Q: The target is a response regulatory domain-containing protein from Rhizobiaceae.

Target sequence: MTATVHILLVDDDPAENVILSALMRKVTSYAITLHYVETVEAALDFIRAAGVRLDMILMDNRLQPQADFRETVPELRRNGYIGPVGVISSSISDAYFQKIDDYGVDFRIDKAELDPTAIEFILREYVKHDISAGE

Starting minibinder sequence: PSNREMMVEVGKFLLQNRDLFFAMVDKMNDEEFKLFIKVLAKVFSGEAEEVTDEEVKRFLELVKEKLEEVIKDAQ

A: All structures and binding outcomes here are computational predictions, and none comes from an assay.

Q: Is the interaction with the target likely to be reinforced by the binder substitution F33E?

A: No, likely undermined. Phe33, in the binder's third helix, rests against the target's Ala22, Leu23, Lys26 and Pro116. With glutamate there, the binder has no reliable predicted placement, probably because a charged group suits this largely nonpolar patch poorly. The starting design remains the template, the best design so far, on which each step builds.

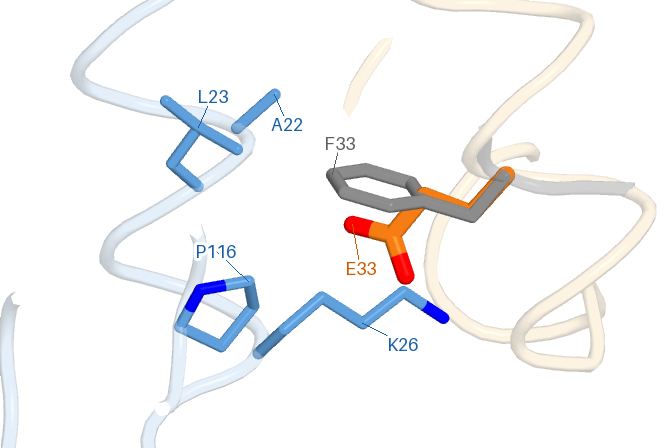
F33E overlaid on the template's pose, with the old side chain gray, the new one orange, and target residues Ala22, Leu23, Lys26 and Pro116 blue. In every panel, a dashed line is a polar contact in that particular model; some don't hold up in repeat predictions, and the text doesn't count them.

Q: Would ordering F22I give me a better binder than I have now?

A: No, a worse binder is predicted. Phe22, in the binder's second helix, lies across the target's Ser21, Ala22 and Arg25. Isoleucine leaves the docking uncertain, so this template may depend on the ring's broad surface.

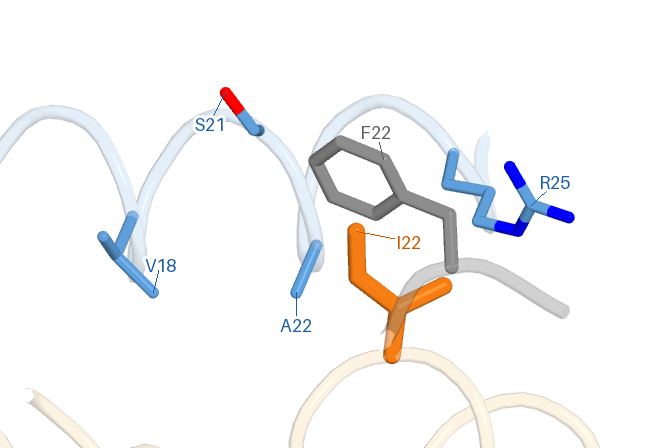
F22I with target residues Val18, Ser21, Ala22 and Arg25.

Q: How is the thermodynamic favourability of binding affected by D26S?

A: It is predicted to go down. Asp26, in the binder's second helix, forms a salt bridge with the target's Arg25. Neutral serine cannot supply that charge pairing, which may be why no dependable complex emerges.

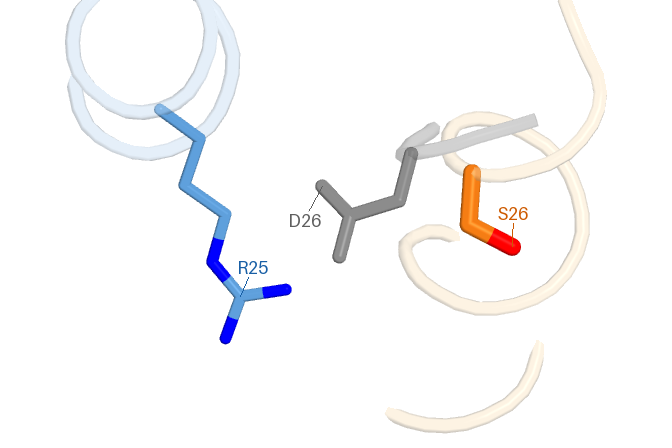
D26S with target residue Arg25.

Q: Does F33W weaken binding?

A: Yes, it is expected to. Tryptophan keeps the position aromatic, yet the binder's placement becomes unclear. Its double ring may be too bulky for the space phenylalanine fills between the target's helix and Pro116.

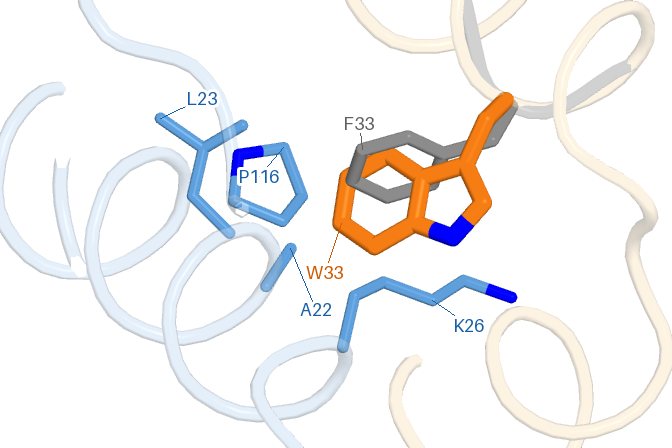
F33W overlaid on the template's pose, with target residues Ala22, Leu23, Lys26 and Pro116.

Q: Is the interaction likely to be reinforced by F33Y?

A: No, likely undermined. Tyrosine adds only a hydroxyl, but phenylalanine's contacts give way to an uncertain arrangement. The patch around the target's Leu23 may offer that hydroxyl neither room nor a hydrogen-bond partner.

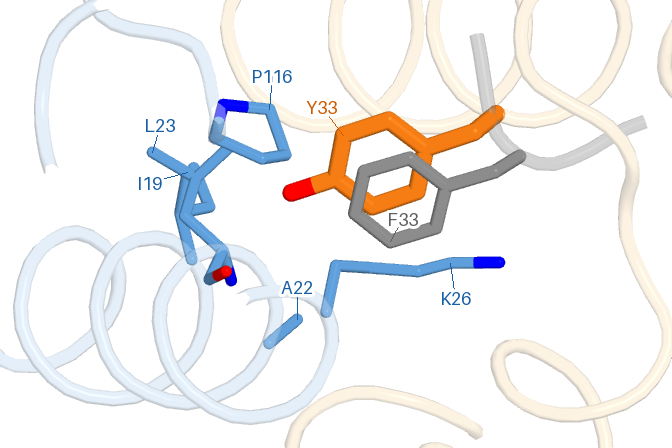
F33Y with target residues Ile19, Ala22, Leu23, Lys26 and Pro116.

Q: Would ordering F33K give me a better binder?

A: No, a worse one, by prediction. Lysine replaces the flat ring with a flexible chain and a positive charge near the target's Lys26, and no convincing binding mode results. Since glutamate also fares worse, the loss of a snug nonpolar fit seems more important than the sign of the charge.

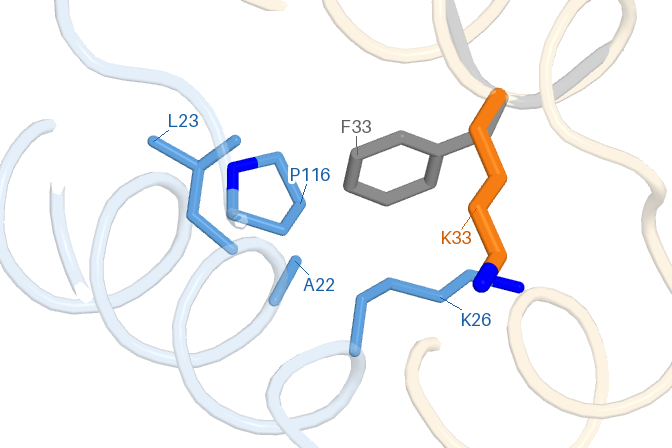
F33K overlaid on the template's pose, with target residues Ala22, Leu23, Lys26 and Pro116.

Q: How does F44R affect the thermodynamic favourability of binding?

A: It goes up by a large computed margin. Phe44, in the binder's third helix, touches only the target's Ala15. Arginine keeps that contact, reaches Ile19, and forms salt bridges with Asp13 and Glu16. These pairings plausibly outweigh the like charge of the target's nearby Lys111. Elsewhere, the binder's Leu15 shifts from the target's Val18 to Ala15, and the binder's Val25 loses a backbone hydrogen bond to the target's Lys26. F44R joins the template.

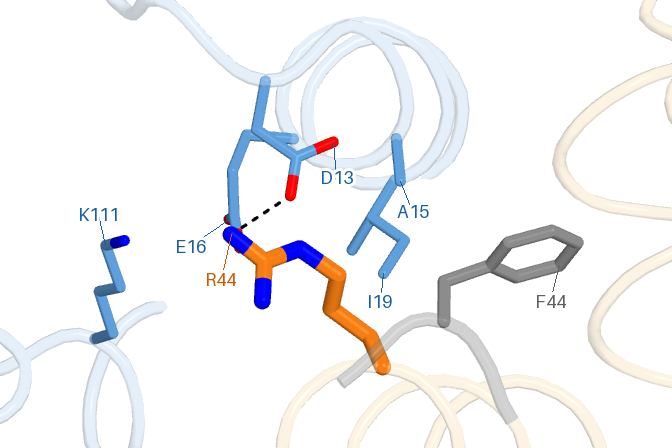
F44R with target residues Asp13, Ala15, Glu16, Ile19 and Lys111.

Q: Does F22W weaken binding?

A: Yes, predicted binding is far weaker. Phenylalanine covers the target's Ser21, Ala22 and Arg25, whereas the tryptophan variant cannot be placed with confidence. The larger ring may be hard to accommodate in this template.

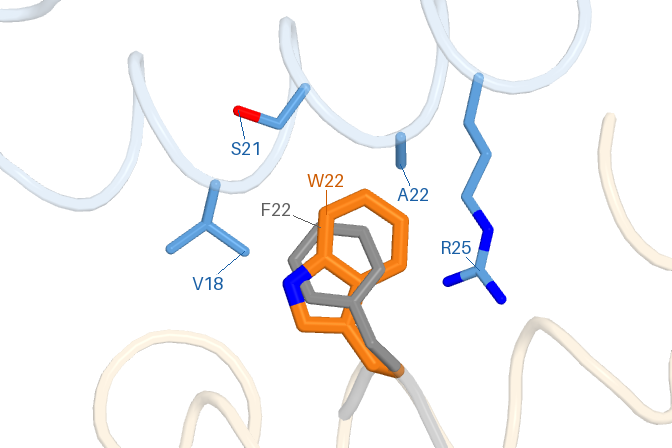
F22W with target residues Val18, Ser21, Ala22 and Arg25.

Q: Is L15F likely to reinforce the interaction?

A: No, it likely undermines it. Leu15, in the binder's first helix, touches the target's Ala15 and Ile19. Phenylalanine adds Val18, and the binder gains backbone hydrogen bonds to the target's Lys26. However, the binder's Arg44 loses its salt bridge to the target's Asp13, which may cost more than the new contacts return.

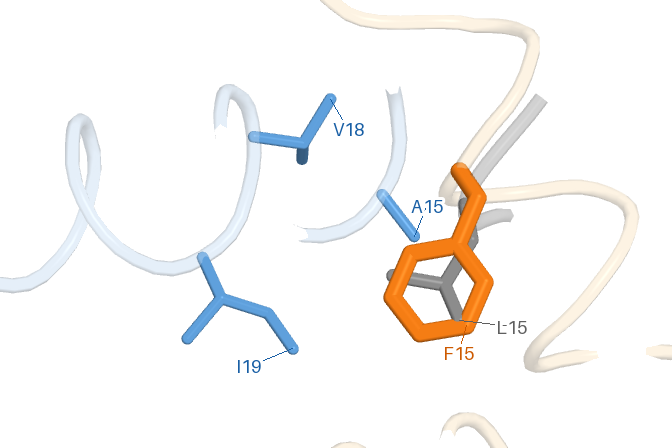
L15F with target residues Ala15, Val18 and Ile19.

Q: Would I get a better binder by ordering I37M?

A: No, a worse binder is expected. Ile37, in the binder's third helix, only grazes the target's Ala22 and Leu23, while the longer methionine settles against both and Ile19. Again the binder's Arg44 parts from the target's Asp13, suggesting that fuller packing here comes at the expense of a useful charge pair.

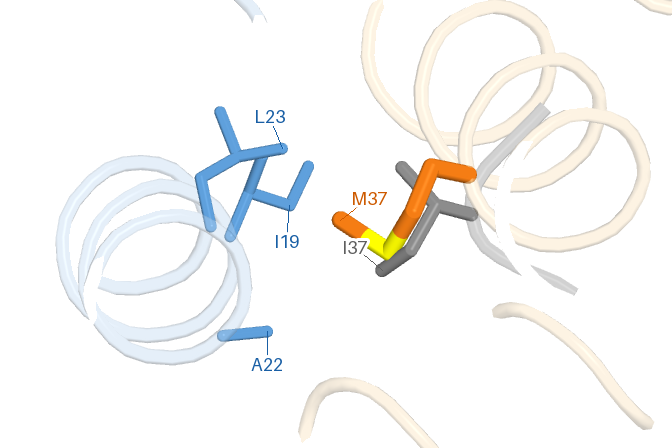
I37M with target residues Ile19, Ala22 and Leu23.

Q: What happens to the thermodynamic favourability of binding with A41I?

A: It is essentially unaffected in the prediction. Ala41, in the binder's third helix, just brushes the target's Ile19. Isoleucine makes fuller contact, apparently to little benefit, so the template keeps alanine.

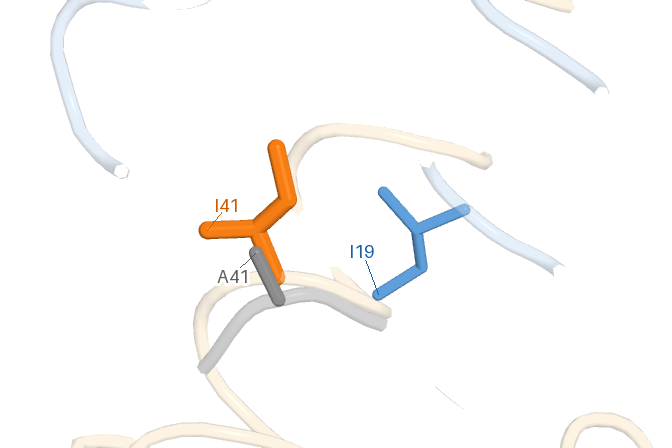
A41I with target residue Ile19.

Q: Does F22I weaken binding now that the template carries Arg44?

A: Yes, and the predicted loss is large. Without the ring against the target's Ser21, Ala22 and Arg25, the docking is again unresolved. The salt bridges from the binder's Arg44 seem unable to compensate.

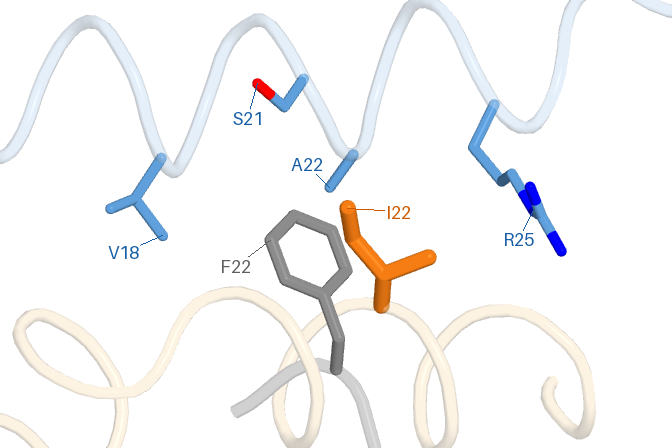
F22I with target residues Val18, Ser21, Ala22 and Arg25.

Q: Is the interaction likely to be reinforced by A41R?

A: Yes, likely reinforced. Where alanine hardly reaches the target's Ile19, arginine extends to hydrogen-bond with the backbone of the target's Lys111 and Leu114. Since isoleucine makes little difference, reach and hydrogen-bond donation probably matter more than bulk. The binder's Val25 and Met28 also gain backbone hydrogen bonds to the target's Lys26, and the binder's Arg18 meets the target's Val18, although Arg44 gives up its salt bridge to the target's Glu16. A41R is carried forward.

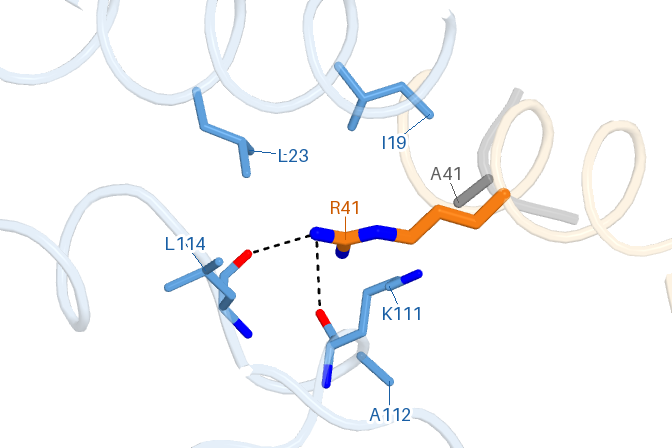
A41R with target residues Ile19, Leu23, Lys111, Ala112 and Leu114.

Q: Would ordering F21A give me a better binder than I have now?

A: Yes, a better binder is predicted. Phe21, in the binder's second helix, leans on the target's Val18 and Ala22, while alanine makes no lasting contact. Elsewhere, the binder's Leu40 and Arg41 now press against the target's Ile19, and Arg44 trades contact with the target's Ala15 for Glu16. Removing the ring may let the third helix seat better. F21A enters the template.

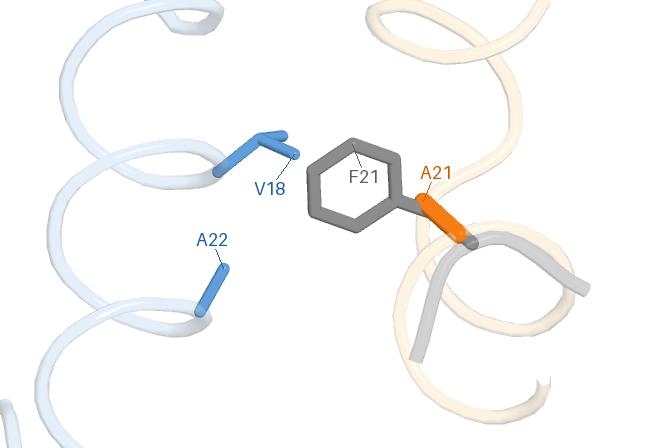
F21A with target residues Val18 and Ala22.

Q: How is the thermodynamic favourability of binding affected by F22W on this template?

A: It is computed to stay about the same. Tryptophan holds the target's Ser21 and Arg25 but lets go of Ala22. The binder's Arg18 gains hydrogen bonds to the target's Asn17 and Leu34 backbone, while the binder's Leu40 and Arg41 leave the target's Ile19. This substitution is very costly before A41R and F21A, so added anchoring or room may explain the tolerance, though their roles are not separated. Phe22 stays.

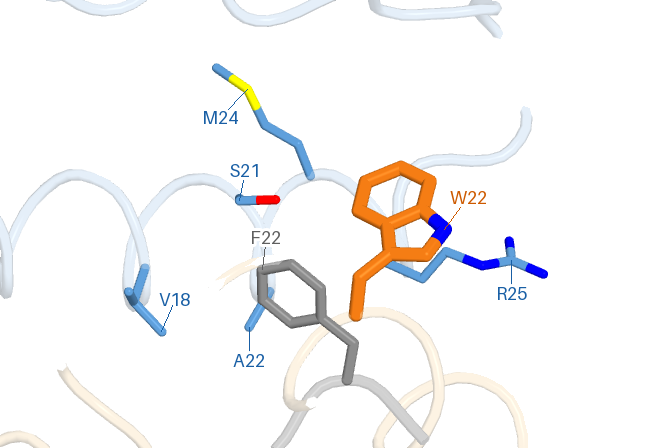
F22W with target residues Val18, Ser21, Ala22, Met24 and Arg25.

Q: Does F22L weaken binding?

A: No, modelled binding looks unaffected. Leucine covers the target's Ser21, Ala22 and Arg25 as phenylalanine does, so an aromatic ring appears dispensable here. The binder's Arg18 picks up the target's Ser21, and Arg41 loses touch with the target's Ile19. The template is unchanged.

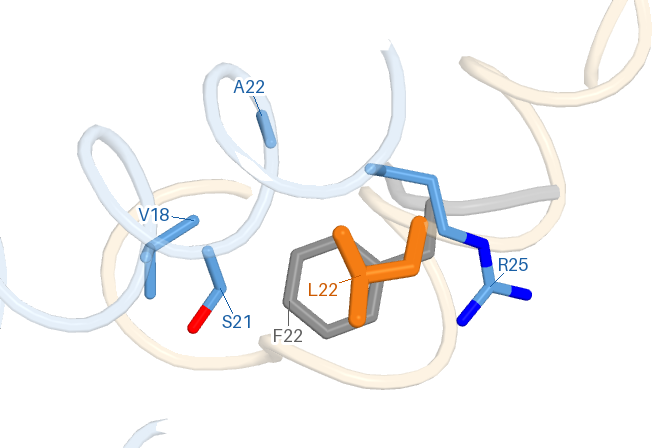
F22L with target residues Val18, Ser21, Ala22 and Arg25.

Q: Is D26K likely to reinforce the interaction?

A: No, it likely undermines it severely. Lysine still touches the target's Arg25, but the salt bridge becomes a meeting of two positive charges, the probable cause of the drop. Some packing against the target's Ala22 and Ile19 also disappears. New hydrogen bonds from the binder's Arg18 to the target's Asn17 and Ser21 do not make up the difference.

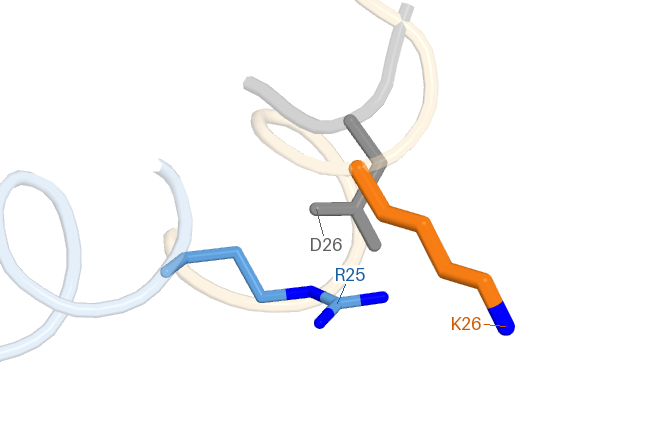
D26K with target residue Arg25.

Q: Would ordering F22I on the current template give me a better binder?

A: No, an equivalent binder is expected. Isoleucine retains the target's Ser21 and Arg25 but not Ala22. The binder's Arg18 adds a hydrogen bond to that serine and the binder's Val25 meets that arginine, perhaps offsetting lost packing at the target's Ile19 and Glu16. The same substitution is harmful on earlier templates, so its cost evidently depends on the surrounding sequence. The template keeps Phe22.

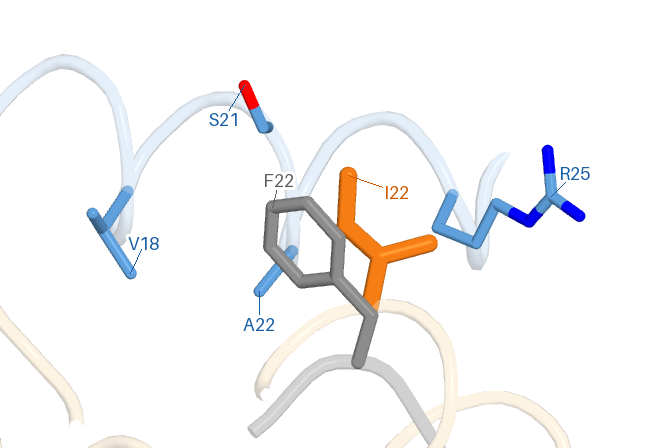
F22I with target residues Val18, Ser21, Ala22 and Arg25.

Q: Which design is best overall?

A: The one carrying F21A, A41R and F44R. It is predicted to bind far better than the start, with a confidently modelled interface.

Its sequence: PSNREMMVEVGKFLLQNRDLAFAMVDKMNDEEFKLFIKVLRKVRSGEAEEVTDEEVKRFLELVKEKLEEVIKDAQ

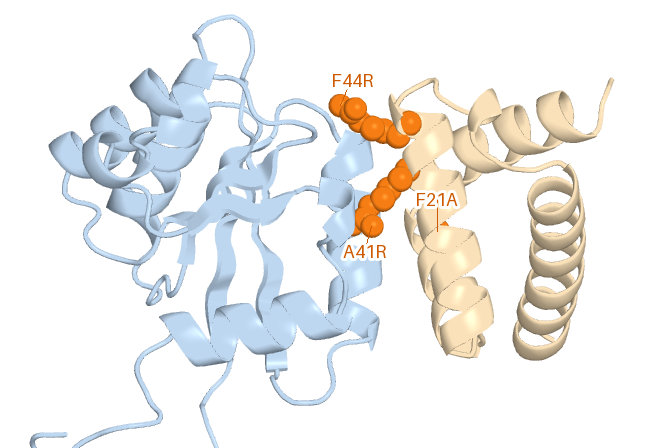
The whole final complex, with the target pale blue, the binder pale orange, and side chains that differ from the start as orange spheres.

Q: What does this target want from a binder?

A: The predictions favour nonpolar packing along the target's helix from Ala15 to Lys26, with complementary charges at both ends. At one end, the binder's Arg44 pairs with the target's Asp13 and Glu16, while Arg41 reaches the target's backbone at Lys111 and Leu114. At the other, the binder's Asp26 pairs with the target's Arg25, and the backbone of the binder's Val25 and Met28 holds the target's Lys26.

For packing, they favour phenylalanine at binder position 33, leucine at 15 and isoleucine at 37, with Leu40 also touching the target. A small alanine is preferred to phenylalanine at 21. Phenylalanine is the safest choice at 22, although leucine, isoleucine and tryptophan match it in the best design.

They disfavour charged or larger aromatic side chains at binder position 33, and removing or reversing the negative charge at 26. They also argue against phenylalanine at 15 and methionine at 37, which add local contacts while the binder loses its salt bridge to the target's Asp13.